Client: What are the starting sequences, and how does the design sit?

Consultant: The target is a phage tail fiber protein from Paenibacillus: MAALTNYAEARLLNYLFRTGNVYVALYKTNPSDSNTGEEVSGGSYARQLISFGDPTQIADKGTIKNSSDVVFPVATAEWGTIAYVGVTDAATGGNLLAYKAVTNPRAVLISDRVRFLSNEFSVEID

The starting binder is a nanobody: EVQLVESGGGLVQPGGSLRLSCAASGRTSNIYEMGWFRQAPGKGRELVASIDLRDGDTYYPDSVEGRFTISRDNAKRMVYLQMNSLRAEDTAVYYCAAMEHTEEFSTWDYWGQGTQVTVSS

Structure prediction before any mutation:
């Protein structure tokens, strides 16, 4: 089985995440590789555009991080407990490109605000 | 480990003004945003103003826009809410809140004890 080089990892990350618009999506349950989880819906919830900076190597993995904050609207309904986050290729519908579990899941209630600070949303490939 | 203490509440006539203050202390280095919430008896809490401590960006819901102004004094670790043109529906307990950075996303983690604002003639 062949492993990807650092160059190939960077090329894939640039292709998947920096050649078109990609969005952060929030999930209440595990989306899995088949995108079968329950995404947040209702109220003011909408996926948010994310911009990634240049890929780098961190702990021998190709890594890409958001270059600016990702700020969700103030919640106008309960969004539930956010257990997973994902990156999609469309603001609605589309395809799930990557996802991961949230380390410390927390409930998002009416008037709560969800923010990912610059460099705190990462995708890795190795 | 972050403590927030509000002051400045009280009784005021309709059309009047009040200025609320929130003093932050403790381990404030990870606090990136502060805000004011209010809660009237029997109602849910409502965010009425917030400010990003890094760049000064502010948020107001329609219910208070143009009447309330949030501001900060980073040197004193203070956040203020100037409330003008007060109405009876502004009567509530007002809470200061702070958003701490976590490794993936931030939300409101710290809350003050609240200060009562009563608007009545």
């Amino acid at each position: 089985m062949a492993a990807l080089t650092n160059y190939a990892e960077a090329r894939l990350l640039n292709y998947l995440f920096r050649t078109g618009n990609v969005y952060v999506a929030l999930y209440k349950t595990n989306p899995s590789d088949s995108n079968t989880g329950e995404e947040v819906s209702g109220g003011s919830y909408a996926r948010q555009l994310i911009s990634f900076g240049d890929p780098t190597q961190i702990a021998d993995k190709g890594t890409i991080k958001n270059s600016s904050d990702v700020v969700f609207p103030v919640a106008t309904a309960e969004w539930g407990t956010i257990a997973y986050v994902g990156v999609t290729d469309a603001a609605t519908g589309g395809n799930l490109l990557a996802y991961k579990a949230v380390t410390n899941p927390r409930a998002v209630l009416i008037s709560d605000r969800v923010r990912f600070l610059s460099n705190e949303f990462s995708v890795e490939i190795d | 480990e972050v403590q927030l203490v509000e002051s400045g509440g009280g009784l005021v006539q309709p059309g009047g003004s009040l200025r609320l203050s929130c003093a932050a202390s403790g381990r404030t280095s990870n606090i990136y945003e502060m805000g004011w919430f209010r809660q009237a008896p029997g109602k849910g809490r409502e965010l009425v103003a917030s400010i990003d401590l890094r760049d000064g960006d502010t948020y107001y819901p329609d219910s208070v826009e143009g009447r309330f102004t949030i501001s900060r004094d980073n040197a004193k670790r203070m956040v203020y809410l100037q409330m003008n043109s007060l109405r009876a529906e502004d009567t509530a307990v007002y809470y200061c809140a702070a958003m701490e950075h976590t490794e993936e996303f931030s939300t409101w983690d710290y809350w003050g004890q609240g200060t009562q604002v009563t608007v009545s003639s």

All structures and binding effects here are inferred by computation, not observed. Numbering runs sequentially along each chain. The binder's CDR3 lies along target loop residues from Val102 to Glu120, while acidic residues in CDR1 and CDR2 meet the target's arginines.

Client: Binder Ser50 hydrogen-bonds to target Arg113. Does binding get worse or better with serine 50 to glycine?

Consultant: Most likely neither, by prediction. Glycine loses the bond, but binder Tyr59 now rests against Arg113, perhaps compensating.

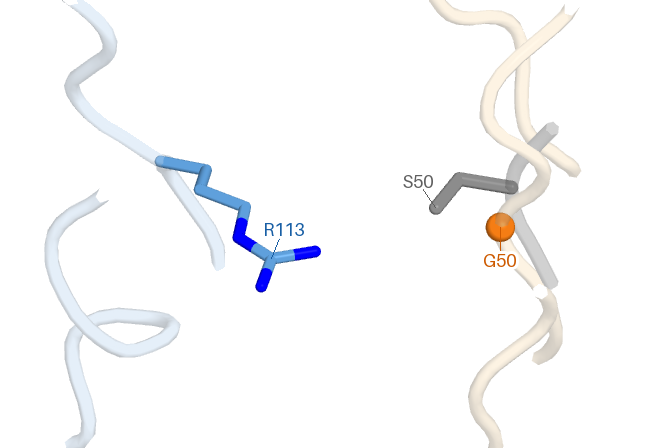
Serine 50 to glycine beside target Arg113, with the old side chain gray, the new orange and target residues blue. These views use one predicted model apiece and draw its polar contacts as dashes; the text follows the consensus of the predictions, so the two can differ.

Client: Binder Glu104 touches target Val102 and hydrogen-bonds to target Thr103. Does glutamate 104 to arginine strengthen or weaken the complex?

Consultant: It is predicted to do neither. Arginine contacts target Phe116 and takes over binder Ser106's backbone bond with target Arg115, but approaches the like-charged target Lys100. These effects may cancel.

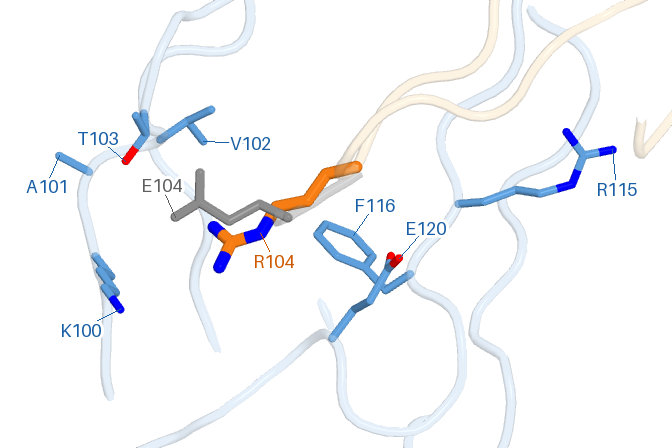
Glutamate 104 to arginine, with target Lys100, Val102, Thr103, Arg115 and Phe116.

Client: Binder Phe105 packs against target Ile82, Val102, Arg106, Val114 and Phe116. Rate phenylalanine 105 to leucine: helps, hurts, or neutral?

Consultant: Neutral, as modelled. Leucine keeps Val114 and makes a backbone hydrogen bond with Arg106, suggesting the ring is dispensable.

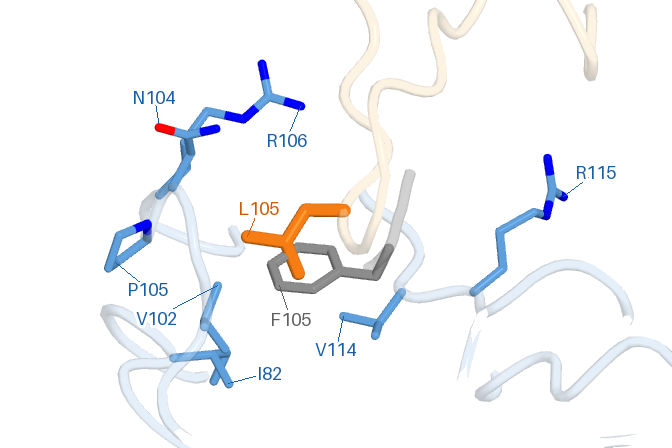
Phenylalanine 105 to leucine, with target Ile82, Val102, Arg106 and Val114.

Client: Binder Met99 leans on target Arg113. Is binding worse or better with methionine 99 to tyrosine?

Consultant: Worse, the prediction says. The variant has no reliable placement on the target; a rigid ring may not fit where flexible methionine does.

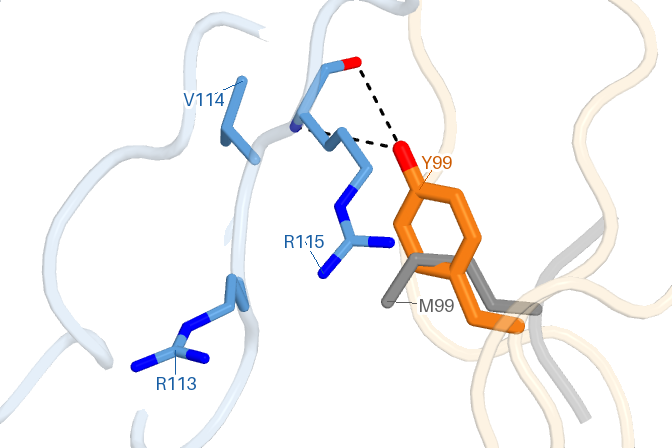
Methionine 99 to tyrosine, with target Arg113, Val114 and Arg115.

Client: Binder Asp109 forms a salt bridge with target Arg106. Does aspartate 109 to arginine strengthen or weaken the complex?

Consultant: Weakens it, by prediction. The new arginine finds no lasting partner, probably because the substitution turns attraction into repulsion.

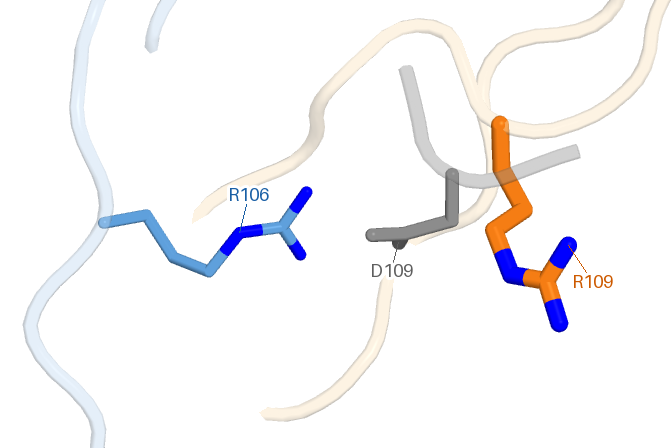
Aspartate 109 to arginine beside target Arg106.

Client: Binder Glu100 has no consistent target contact. How does glutamate 100 to aspartate rate?

Consultant: Neutral in the model. Aspartate also stays clear of the target, so side-chain length probably matters little here.

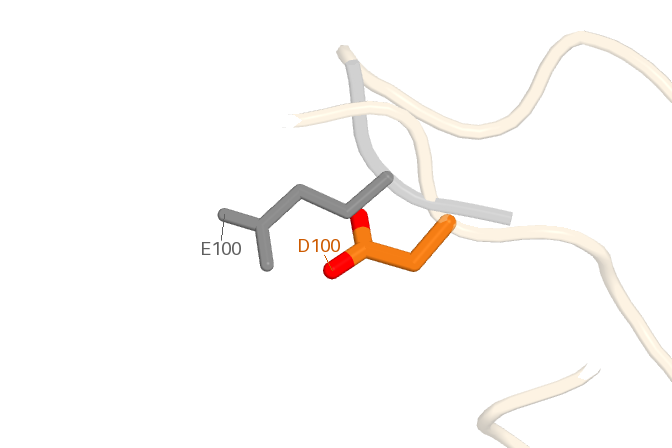
Glutamate 100 to aspartate, with no target residue near enough to draw.

Client: Binder Ser106 pairs backbone to backbone with target Arg115. Is serine 106 to isoleucine worse or better for binding?

Consultant: Predicted to be worse, with no trustworthy bound arrangement. A bulkier side chain may obstruct the close approach that backbone pairing needs.

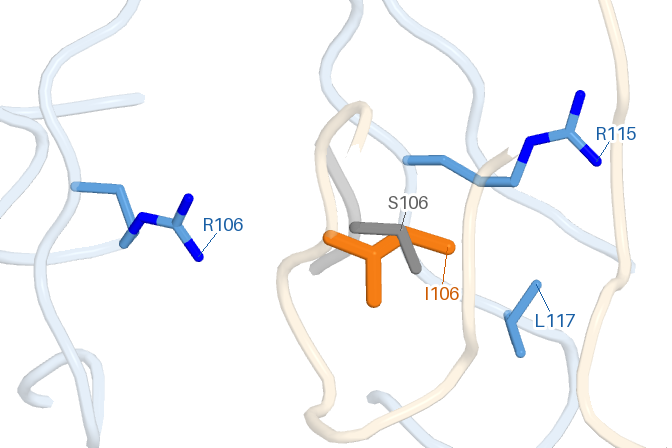
Serine 106 to isoleucine, with target Arg106, Arg115 and Leu117.

Client: Binder Tyr59 rests on target Val74. Does tyrosine 59 to phenylalanine strengthen or weaken the complex?

Consultant: Neither, as computed. The ring still meets Val74, so the hydroxyl seems unnecessary. The starting design remains the current lead.

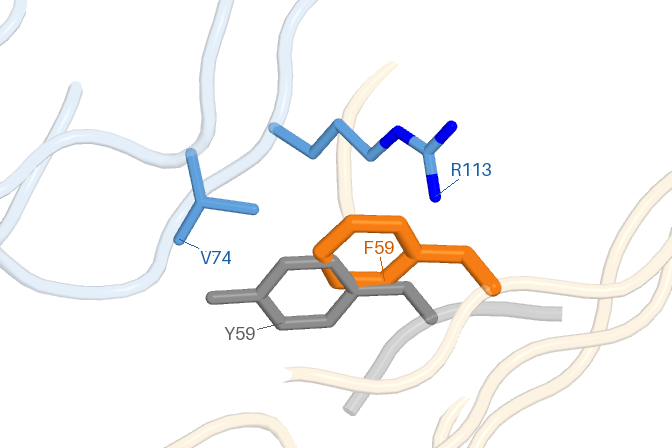
Tyrosine 59 to phenylalanine, with target Val74 and Arg113.

Client: Binder Glu33 makes salt bridges to target Arg113 and Arg115. Rate glutamate 33 to aspartate.

Consultant: It is predicted to help, and this variant becomes the current lead. Both bridges survive. Binder Asp57 also bridges to Arg113 and binder Tyr59 reaches target Thr76, though binder Arg45 loses its bridge to target Asp112. The shorter acid may let the surfaces settle together more favorably.

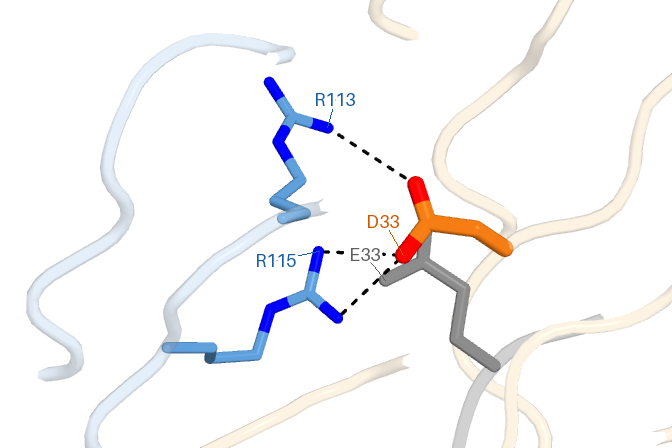
Glutamate 33 to aspartate, with target Arg113 and Arg115.

Client: Binder Phe105 now touches target Ile82, Val102, Arg106, Val108 and Val114. Does binding get worse or better with phenylalanine 105 to alanine?

Consultant: Better, by prediction, so the current lead now carries Asp33 and Ala105. Alanine touches only Arg106, but binder Glu104 regains Val102 and binder Thr107 hydrogen-bonds to target Asp112. Leucine already hinted that the ring is unneeded; removing more bulk may let the loop seat itself.

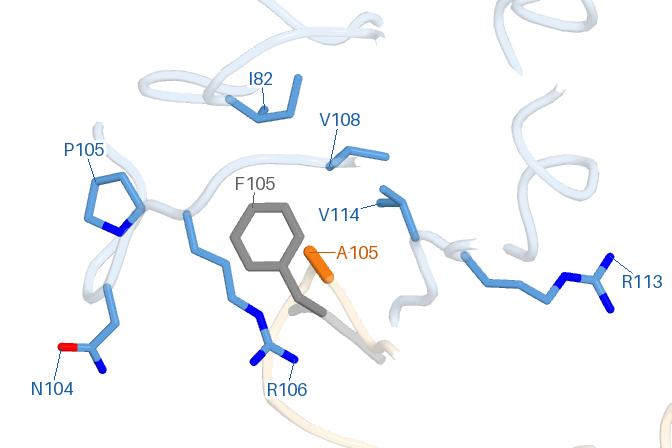
Phenylalanine 105 to alanine, with target Ile82, Arg106, Val108 and Val114.

Client: In the current lead, binder Ser106 pairs with the backbone of target Arg113. Does serine 106 to leucine strengthen or weaken the complex?

Consultant: Weakens it greatly, as modelled. Leucine lies against target Arg115, the backbone bond disappears, and binder Tyr59 leaves target Thr76. As with isoleucine, size is the likely problem.

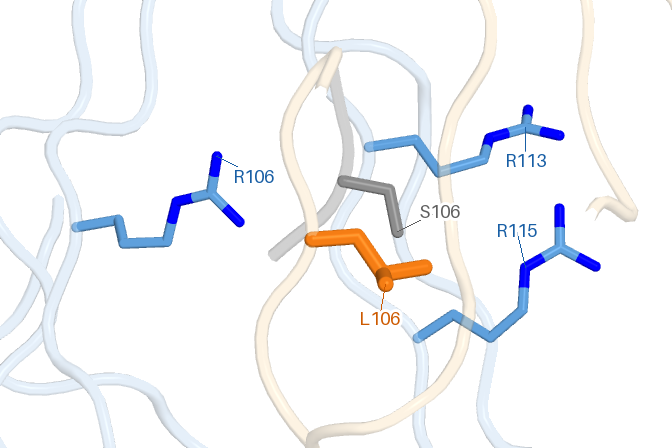
Serine 106 to leucine, with target Arg106, Arg113 and Arg115.

Client: Binder Glu104 now touches target Val102 and Phe116 and pairs with target Arg115's backbone. Does glutamate 104 to phenylalanine help, hurt, or neither?

Consultant: It is expected to hurt. The ring keeps those contacts and adds target Ile82 and Val114, while binder Thr107 loses its hydrogen bond to target Asp112. Burying the ring may strain the loop.

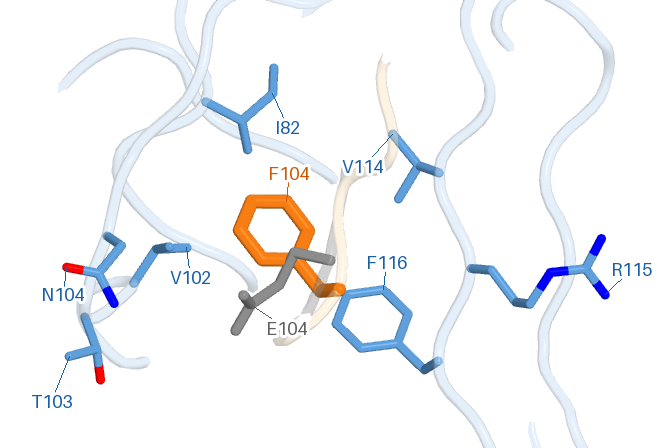
Glutamate 104 to phenylalanine, with target Ile82, Val102, Val114, Arg115 and Phe116.

Client: Binder Thr102 only grazes target Arg115. Is binding worse or better with threonine 102 to tyrosine?

Consultant: Worse, in the model. Tyrosine lies against target Arg106 and binder Glu103 engages target Asn104, but binder Glu104 leaves target Val102. The ring possibly displaces its neighbors.

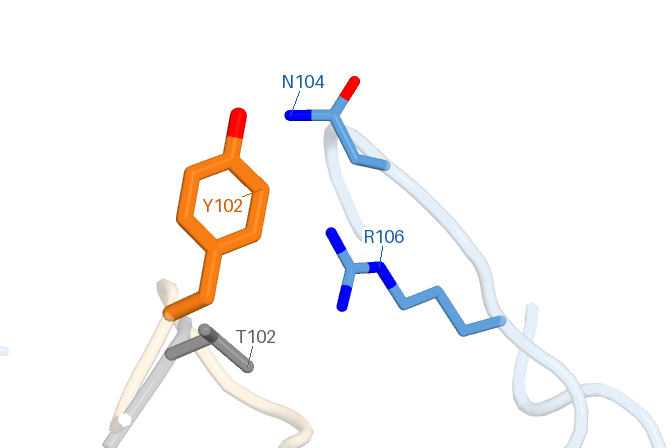
Threonine 102 to tyrosine, with target Asn104 and Arg106.

Client: Binder Met99 now contacts target Asp112 and Arg113. In this setting, does methionine 99 to tyrosine strengthen or weaken the complex?

Consultant: Weakens it, by prediction. Tyrosine keeps both contacts and hydrogen-bonds to Arg113's backbone, yet binder Glu104 loses target Val102, Arg115 and Phe116. The ring seems to be accommodated at the loop's expense.

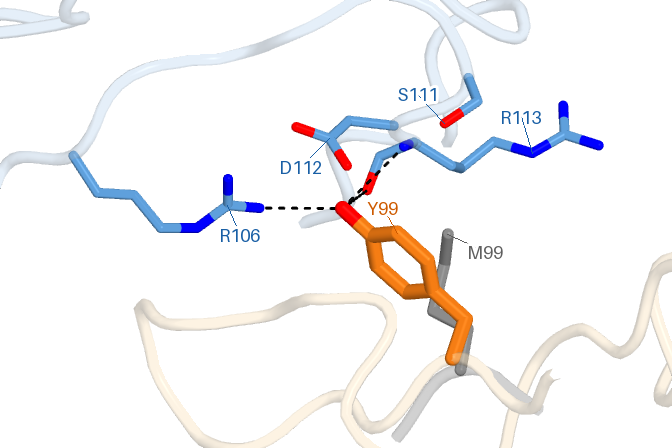
Methionine 99 to tyrosine, with target Arg106, Ser111, Asp112 and Arg113.

Client: Binder His101 touches target Arg115 and Leu117 and hydrogen-bonds to target Glu120. Rate histidine 101 to arginine.

Consultant: Helps, as computed, and Arg101 joins the current lead. It keeps Leu117 and forms a salt bridge with Glu120, while binder Glu103 and Glu104 gain contacts with target Thr103. A full positive charge probably suits that acid better than mostly neutral histidine.

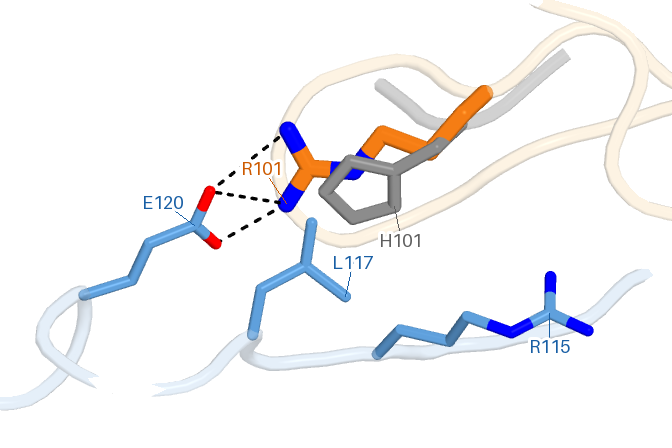
Histidine 101 to arginine, with target Arg115, Leu117 and Glu120.

Client: Binder Glu104 now hydrogen-bonds to target Thr103, alongside its contacts with target Val102, Arg115 and Phe116. Is glutamate 104 to phenylalanine worse or better here?

Consultant: Worse, the model suggests. The ring again reaches target Ile82 and Val114, but the Thr103 bonds vanish. That loss cannot explain the earlier phenylalanine result. Since arginine was tolerated, the position may prefer a flexible, polar side chain.

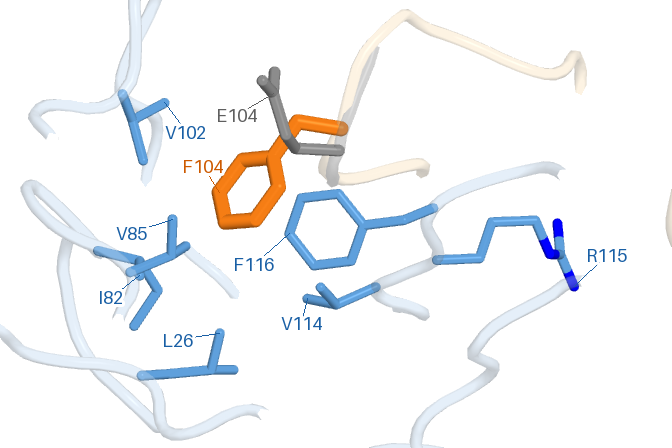
Glutamate 104 to phenylalanine, with target Ile82, Val102, Val114, Arg115 and Phe116.

Client: Which design is best overall?

Consultant: The one with Asp33, Arg101 and Ala105, predicted to bind far better than the start, with a confidently modelled interface: EVQLVESGGGLVQPGGSLRLSCAASGRTSNIYDMGWFRQAPGKGRELVASIDLRDGDTYYPDSVEGRFTISRDNAKRMVYLQMNSLRAEDTAVYYCAAMERTEEASTWDYWGQGTQVTVSS

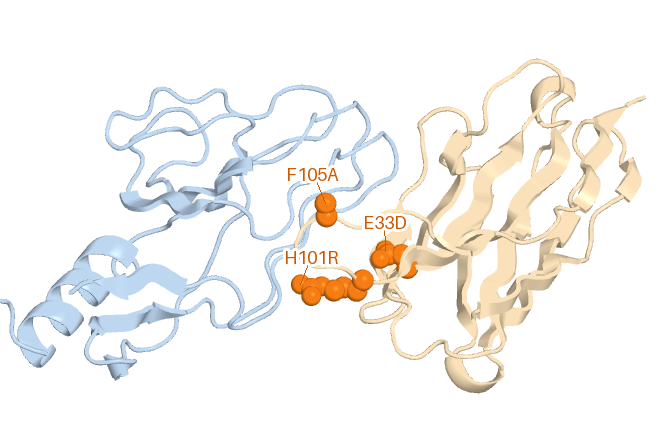
The final complex, with the target pale blue, the binder pale orange and the substituted side chains as orange spheres.

Client: What does this target want from a binder?

Consultant: The predictions favor acids facing target Arg113 and Arg115: aspartate at binder position 33 reaches both, and binder Asp52 adds a bridge to Arg115. They favor arginine at binder 101, against target Leu117 and Glu120, and an aromatic ring at binder 59, over target Val74.

In CDR3, they favor side chains that let the backbone lie against the target's: flexible methionine at 99, polar glutamate at 104, and small residues at 105 and 106. They disfavor tyrosine at binder 99 or 102, phenylalanine at 104, arginine at 109 and, most sharply, a bulky residue at 106. Extra hydrophobic contact here does not by itself improve predicted binding.